# Fitting a nanobody to a thioredoxin-like protein

A cysteine, the first of a Cys-Ala-Ala-Cys motif, sits in a loop just ahead of a helix and marks the site studied here. The target is a thioredoxin-like fold domain-containing protein from Gammaproteobacteria, and the binder is a nanobody.

Target sequence: MKKITVYGSGCAACHKLKKLVENLIKENNVTAEVQYSDNFAEMAKLGILSVPAIAIDGQVKSSGSIPKRDEILKWLI

Starting nanobody: QVQLAETGGGLVQPGGARTLSCAASESIFRFMPTGWYRQAPGKPRELVAEINSGGGTKYGDSLKGRFTISRDNAANTVNLQMNNLAPEDTALYYCNAWARRDDFYYAYWGQGTQVTVSS

Co-folded model of the target and the binder:
């Protein structure tokens, strides 16, 4: 089971990414746990320089953008 | 481009005090969490203090009571008062701030200011 963390500040783009990830998981029957974090100290520790960002199993995959659906799916499958 | 500049570092004796100051090239500190972090050689970067837009503060677990963060919106600075310093506080201290660009938020970091507490 993959653990997905969407990092954000509560901004509209941040919630858009979270919803996009949740929809992709549901649509593709992916077994994953999704959480949303606004822990800026954790972001600093991980080297995240922009939000929204997404990490999968503790590895940051993207920051400062909303990745295309195909990119996100590649990380999940 | 936001630029952050830390000042106030240097050599201090144990039990001493120091005030660090972070100045920003733009008026950004009142909108997003802003904070001080530190990193000693061979250790991960850790939170020292954070102040949010509403003035709420958060401190690293072992630092509460000795360190105080404050914001001066008129001067566009965020300051860290450090008291009763010990050799374990020796580290490079970084200012961090966030700012909005378009639909996204970006972190900015200063170059850091070294605080060295003599043993």
């Amino acid at each position: 089971m993959k653990k997905i963390t969407v990092y954000g500040s509560g901004c509209a783009a941040c919630h858009k990414l979270k919803k996009l990830v949740e929809n992709l998981i549901k649509e593709n029957n992916v077994t994953a746990e999704v959480q949303y974090s606004d822990n800026f100290a954790e972001m600093a520790k991980l080297g995240i320089l922009s939000v929204p960002a997404i990490a999968i199993d503790g590895q940051v995959k993207s920051s400062g953008s909303i990745p295309k659906r195909d990119e996100i799916l590649k990380w999940l499958i | 481009q936001v630029q952050l500049a830390e000042t106030g570092g240097g050599l201090v004796q144990p039990g001493g005090a120091r005030t660090l100051s972070c100045a920003a090239s733009e008026s950004i500190f009142r909108f997003m969490p802003t904070g001080w972090y530190r990193q000693a050689p061979g250790k991960p970067r850790e939170l020292v203090a954070e102040i949010n837009s509403g003035g709420g503060t958060k401190y690293g677990d072992s630092l509460k009571g000795r360190f105080t963060i404050s914001r001066d919106n008129a001067a566009n600075t965020v300051n860290l008062q450090m008291n009763n310093l010990a050799p374990e506080d020796t580290a490079l201290y970084y200012c961090n701030a966030w700012a909005r660009r378009d639909d996204f938020y970006y972190a900015y970091w200063g170059q850091g200011t070294q605080v060295t507490v003599s043993s």

All structures, and all verdicts on whether binding rises, falls or holds, are computed rather than measured. Numbering runs sequentially along each chain, without an antibody scheme. Each variant is made from the baseline, the best design so far, and compared with it.

## F104S

The binder's Phe104, in CDR3, rests against target Ala13, Pro52, Gly64 and Ser65. What happens when it becomes serine?

The predicted effect is strongly negative, and the variant cannot be placed reliably on the target. A small polar side chain probably leaves bare the surface that the ring covered.

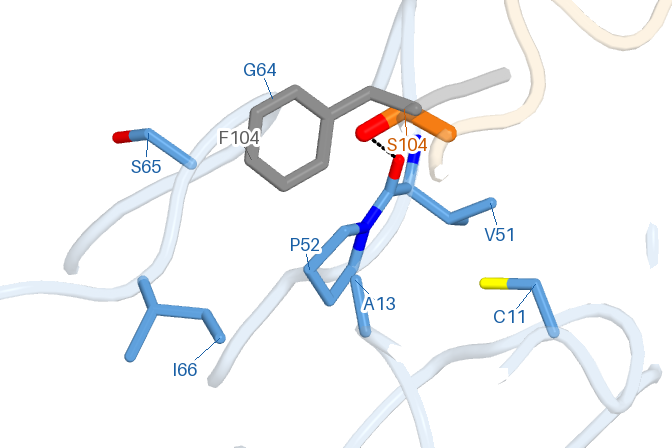
F104S near target Ala13, Pro52, Gly64 and Ser65, with the old side chain gray, the new one orange and target residues blue. Each close-up shows one of several predicted models, with close polar atoms joined by dashes; only those that persist from model to model count as bonds in the text.

## F104V

How does hydrophobic valine fare in place of the same ring, beside target Ala13 and Pro52?

It gives a poorer predicted binder, again with an uncertain binding mode. Valine is likely too short to span this patch.

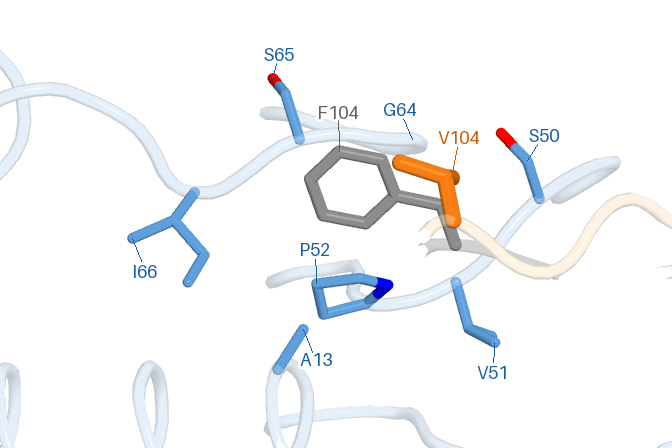
F104V beside target Ala13, Pro52, Gly64 and Ser65.

## K58Q/Y105W

The binder's Lys58, in CDR2, grazes target Asn39. Its Tyr105, in CDR3, lies against target Cys11 and Val51 and shares a backbone hydrogen bond with the latter. What do glutamine and tryptophan do here?

Together they are predicted to diminish binding sharply, and no dependable complex emerges. Tryptophan may be too bulky for the space, though the two replacements cannot be judged separately.

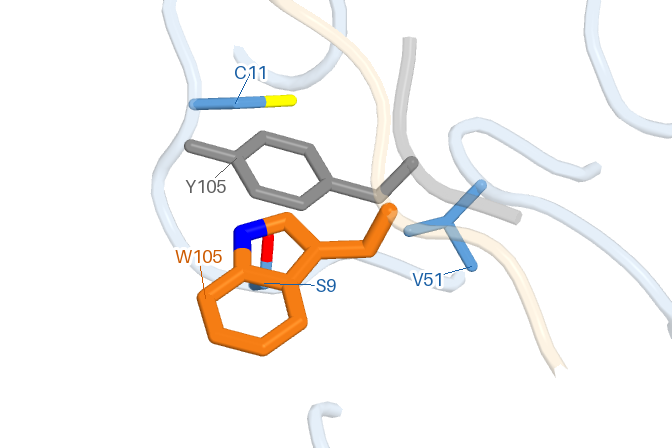
Y105W with target Ser9, Cys11 and Val51.

## F104L/Y105K

Suppose the binder's ring over target Pro52 becomes leucine, and its neighbor on target Cys11 and Val51 becomes lysine. Which way does the prediction move?

The pair is expected to hurt badly, and the binder's placement is unresolved. Plausibly, leucine covers less surface while lysine brings a charge into nonpolar surroundings.

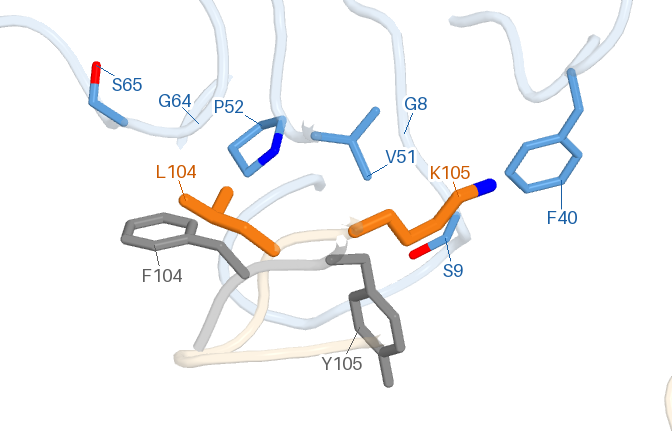
F104L/Y105K laid onto the earlier design's pose, near target Phe40, Val51, Pro52 and Gly64.

## P33V/D103E

The binder's Pro33, in CDR1, contacts target Phe40, while Asp103 in its CDR3 only brushes target Cys11 and Ala13. What follows from valine and glutamate?

This variant is a far better predicted binder and becomes the baseline. Val33 keeps the contact with target Phe40, and Glu103 settles against target Ala13 and forms a salt bridge with target Lys16. The binder's Trp98 also reaches target Ile48. Glutamate's extra carbon may supply useful reach, and valine may relax CDR1, but neither can be credited alone.

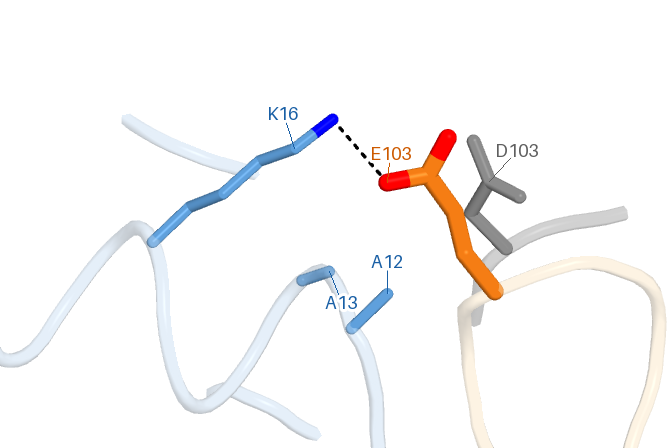
D103E with target Ala12, Ala13 and Lys16.

## E103V/F104L

What if that glutamate, engaged with target Ala13 and Lys16, becomes valine, while the adjacent ring on the target's Pro52 patch becomes leucine?

The combination is predicted to be highly deleterious. Val103 hardly meets the target, and Leu104 retains only target Gly64. New contacts from binder Met32 and Tyr105 to target Ser9 apparently cannot offset the lost coverage and charge pairing.

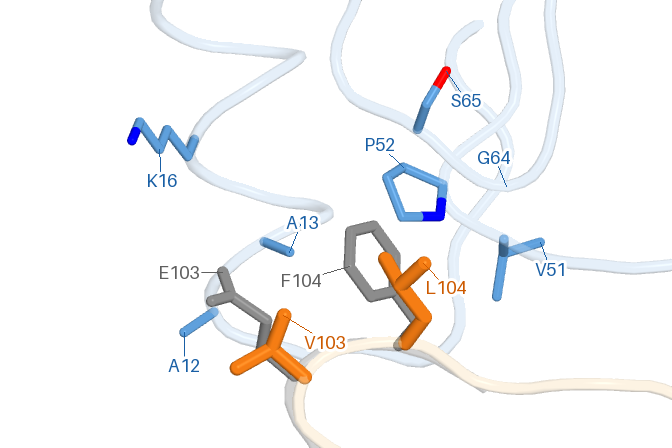
E103V/F104L near target Ala13, Lys16, Pro52 and Gly64.

## E50N

Glu50, in the binder's CDR2, just skims target Phe40. Does uncharged asparagine make a difference?

It is predicted to be neutral, so the baseline stays. Asn50 is just as peripheral. Elsewhere, binder Met32 and Tyr105 pick up target Ser9 while the salt bridge to target Lys16 disappears, hinting that this bridge is not indispensable.

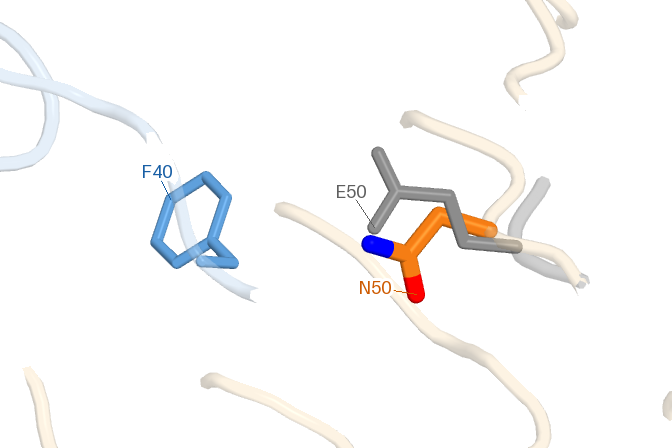
E50N beside target Phe40.

## W98F/Y105E

Trp98, in the binder's CDR3, spreads across target Phe40, Met43, Ile48, Leu49, Ser50 and Val51. What if it becomes phenylalanine, while glutamate replaces the tyrosine on target Cys11 and Val51?

Predicted binding diminishes greatly, with no trustworthy arrangement of the complex. The smaller ring may underfill a broad hydrophobic surface, and burying a carboxylate is usually costly. Either could be responsible.

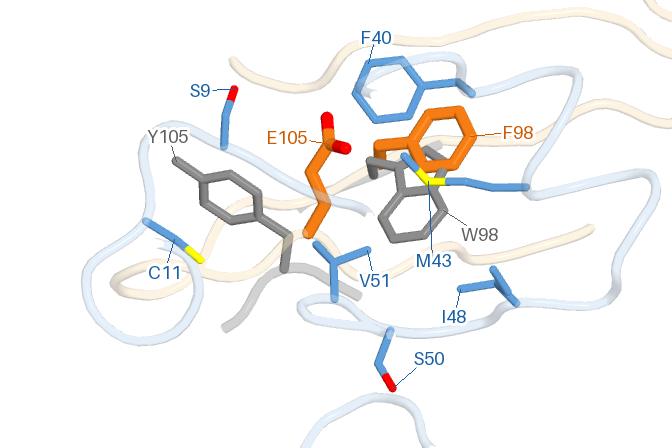
W98F/Y105E laid onto the earlier design's pose, with target Cys11, Phe40, Met43, Ile48 and Val51.

## K58T/W98L

Now threonine replaces the binder's lysine near target Asn39, and leucine replaces that same tryptophan. How does this pair fare?

It yields a much poorer predicted binder whose position is uncertain. Losing the large indole ring is the likelier cause, given how little the lysine touches, but this remains an inference.

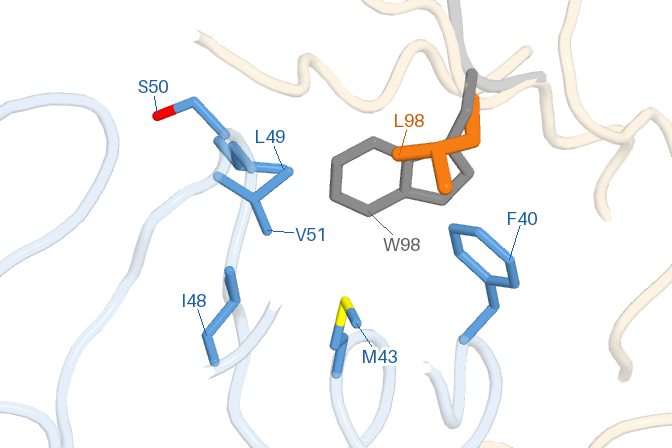
W98L laid onto the earlier design's pose, with target Phe40, Met43, Ile48 and Val51.

## F104I/Y105V

What happens when isoleucine and valine take over from the binder's rings on target Pro52 and Val51, respectively?

They are expected to hurt severely, and modelling settles on no convincing complex. Both branch close to the backbone and may lack the reach these positions need.

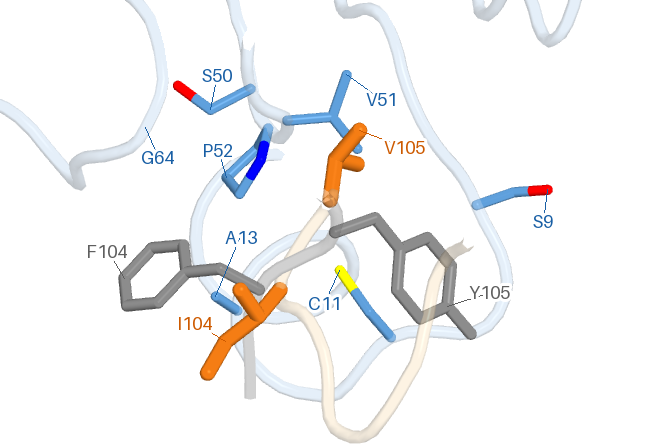
F104I/Y105V laid onto the earlier design's pose, near target Cys11, Ala13, Val51 and Pro52.

## F104N

Asparagine ends in a flat amide. How does it compare with the binder's flat ring against target Pro52 and Gly64?

The predicted effect is large and negative, leaving no reliable contacts to inspect. The amide is probably too small and polar to substitute.

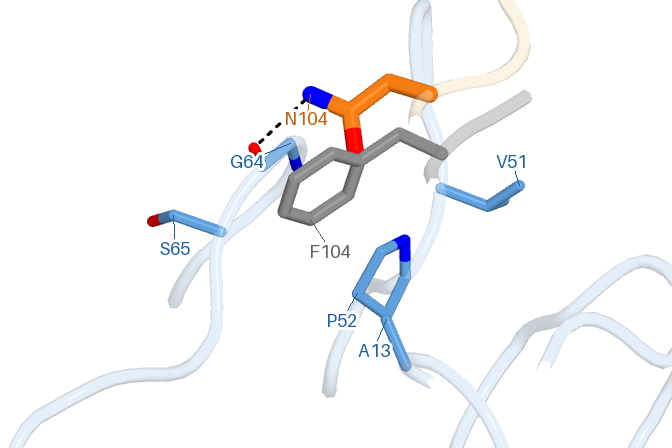
F104N with target Ala13, Pro52, Gly64 and Ser65.

## F104Y

And what of tyrosine, which adds a hydroxyl to the ring on this same patch?

This replacement is predicted to be neutral and is not carried forward. Tyr104 preserves the contacts with target Ala13, Pro52, Gly64 and Ser65, and binder Tyr105 gains target Gly10. The six-membered ring appears to be what matters.

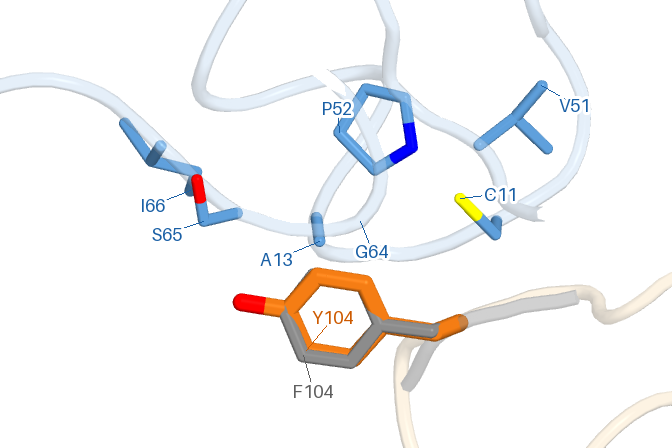
F104Y with target Ala13, Pro52, Gly64 and Ser65.

## M32Y

Met32, in the binder's CDR1, makes only glancing contact with target Phe40. What does tyrosine do there?

It is predicted to boost binding and joins P33V/D103E in the baseline. Tyr32 lies against target Gly10 and Phe40, so its rigid ring seems to bridge a loop and a helix that methionine left largely unused.

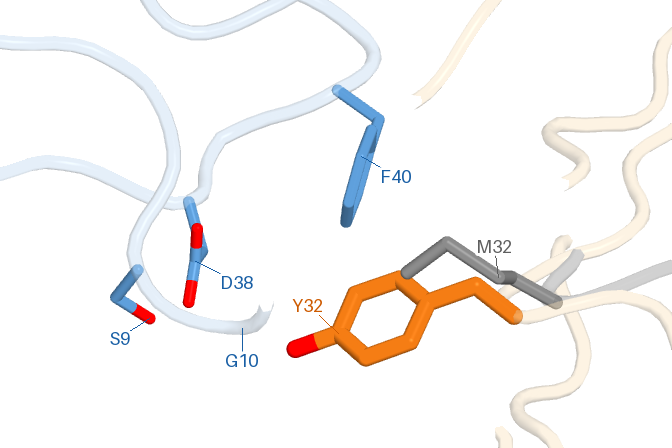
M32Y among target Ser9, Gly10, Asp38 and Phe40.

## Y105L

The binder's Tyr105 now touches target Gly10, Cys11 and Val51, with hydrogen bonds to the backbones of Gly10 and Val51. What does leucine alone do?

The predicted effect is positive, making this the new baseline. Leu105 keeps target Cys11 and Val51, including the backbone bond to Val51, and adds target Phe40. Binder Arg100 now bonds to the backbone of target Gly10, and binder Glu103 pairs backbones with target Ala12. Leucine probably fits this nonpolar spot more snugly and lets the loop settle.

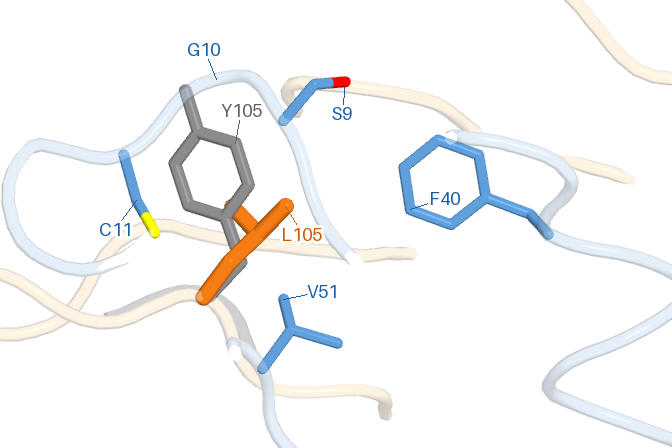
Y105L among target Gly10, Cys11, Phe40 and Val51.

## F104D

In this baseline, how does aspartate fare in place of the binder's ring on target Ala13, Pro52, Gly64 and Ser65?

It is predicted to be strongly deleterious, and no credible binding mode is found. Aspartate likely gives up the ring's coverage while offering a charge to an uncharged patch.

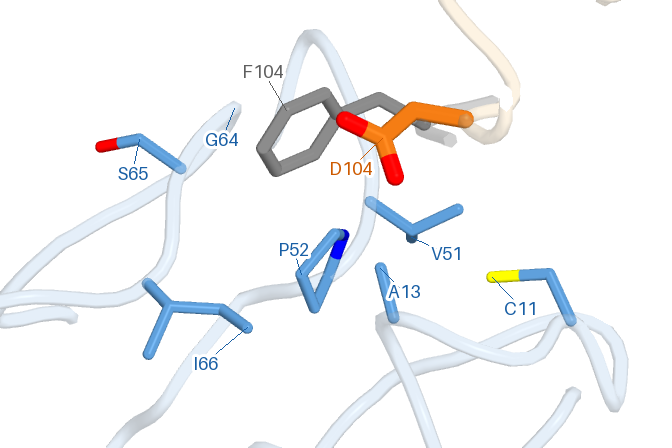
F104D near target Ala13, Pro52, Gly64 and Ser65.

## F104W/A107V

Ala107, in the binder's CDR3, touches target Leu49 and pairs backbones with it. What if it grows to valine while the ring over target Pro52 grows to tryptophan?

The result is a far poorer predicted binder, modelled in a different pose. Trp104 lies on target Glu33, Val34 and Gln35, while Val107 touches target Ile25 and bonds to the backbone of target Ala32. The combined bulk may not fit the original site.

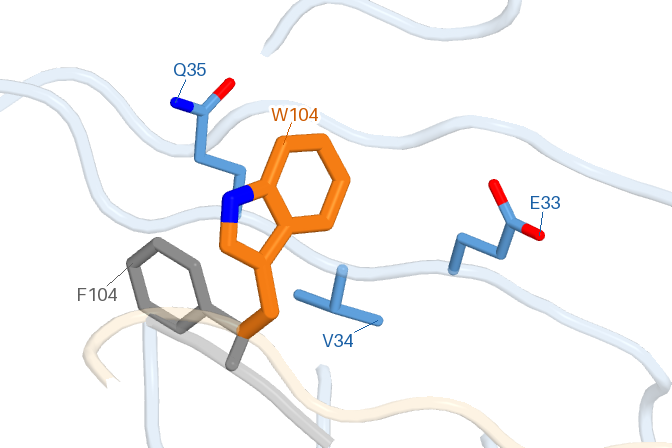
F104W with the old binder laid onto the new pose, beside target Glu33, Val34 and Gln35.

## L105R

The binder's Leu105 sits among target Cys11, Phe40 and Val51. What does a long, charged arginine bring?

It is expected to hurt greatly. Arg105 hydrogen-bonds to target Ser9 and keeps its backbone pairing, but no longer nestles against target Phe40 or Val51. The binder also loses its links to target Gly10 and Ala12. New polar bonds apparently cannot repay the lost fit.

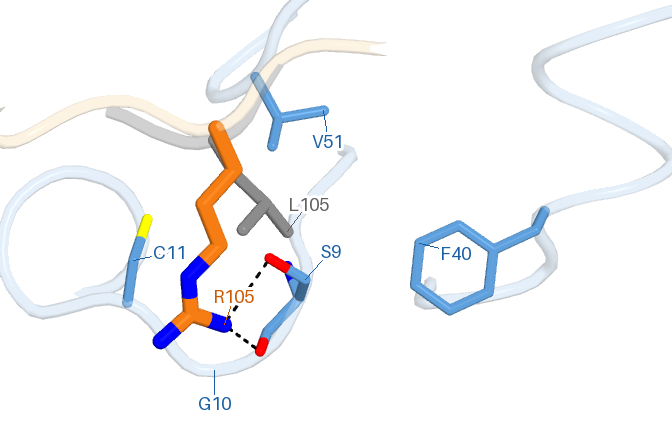
L105R among target Ser9, Cys11, Phe40 and Val51.

## Y32R

In the baseline, binder Tyr32 contacts target Ser9, Gly10 and Phe40 and hydrogen-bonds to that serine. How does arginine fare here?

The predicted effect is neutral, and tyrosine stays. Arg32 keeps target Phe40 and trades the other contacts for a salt bridge with target Asp38, seemingly an even exchange.

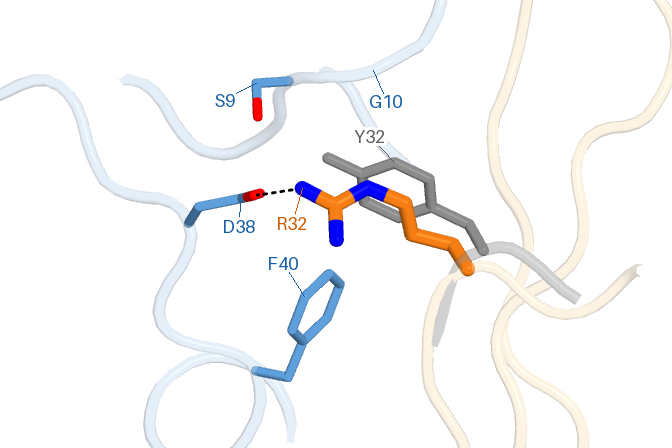
Y32R among target Ser9, Gly10, Asp38 and Phe40.

## F104W/Y106R

Tyr106, in the binder's CDR3, leans on target Ser50. What if it becomes arginine while tryptophan replaces the ring over target Pro52?

The pair is predicted to diminish binding and is set aside. Trp104 holds the original patch and adds target Ile66, but Arg106 scarcely reaches target Leu49 and Ser50, and binder Tyr32 no longer rests on target Ser9. Those losses may outweigh the gain, although neither replacement is tested alone.

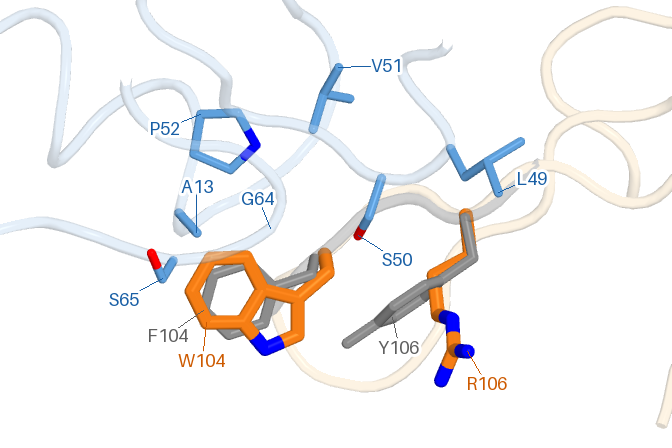
F104W/Y106R near target Ala13, Leu49, Ser50, Pro52 and Gly64.

## The design with M32Y/P33V/D103E/Y105L

The best design overall carries these four replacements. It is a far better predicted binder than the start, and its interface is modelled with confidence.

Final sequence: QVQLAETGGGLVQPGGARTLSCAASESIFRFYVTGWYRQAPGKPRELVAEINSGGGTKYGDSLKGRFTISRDNAANTVNLQMNNLAPEDTALYYCNAWARRDEFLYAYWGQGTQVTVSS

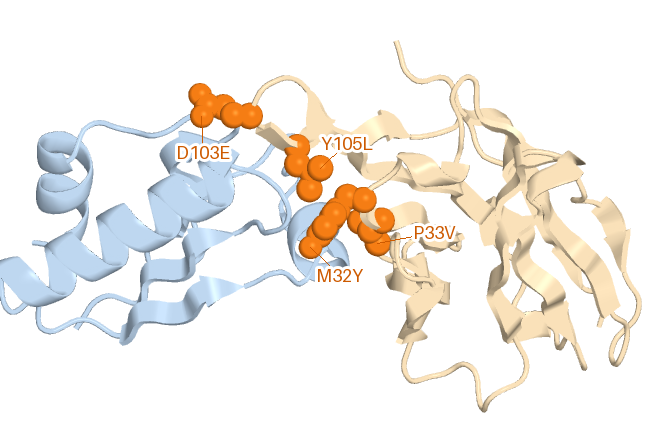
The whole final complex, with the target pale blue, the binder pale orange and side chains that differ from the start as orange spheres.

What, then, does this target want? The predictions favor a hydrophobic CDR3 whose backbone pairs with target Leu49 and Val51. Binder position 104 prefers phenylalanine or tyrosine over target Pro52, and position 105 prefers leucine among target Cys11, Phe40 and Val51. Tryptophan at 98 covers the adjoining surface, though its importance is inferred from contacts and paired replacements.

Around that core, the predictions favor tyrosine or arginine at binder position 32, and valine at 33 together with glutamate at 103. The binder's Tyr106 and Ala107 line target Ser50 and Leu49, while its untested framework residues Tyr37, Leu47 and Trp109 cover the target helix bearing Ala41 and Ala44. The predictions disfavor small or aliphatic side chains at binder position 104, charge at 104 or 105 and, less certainly, a smaller residue at 98 or extra bulk at 104, 105 and 107.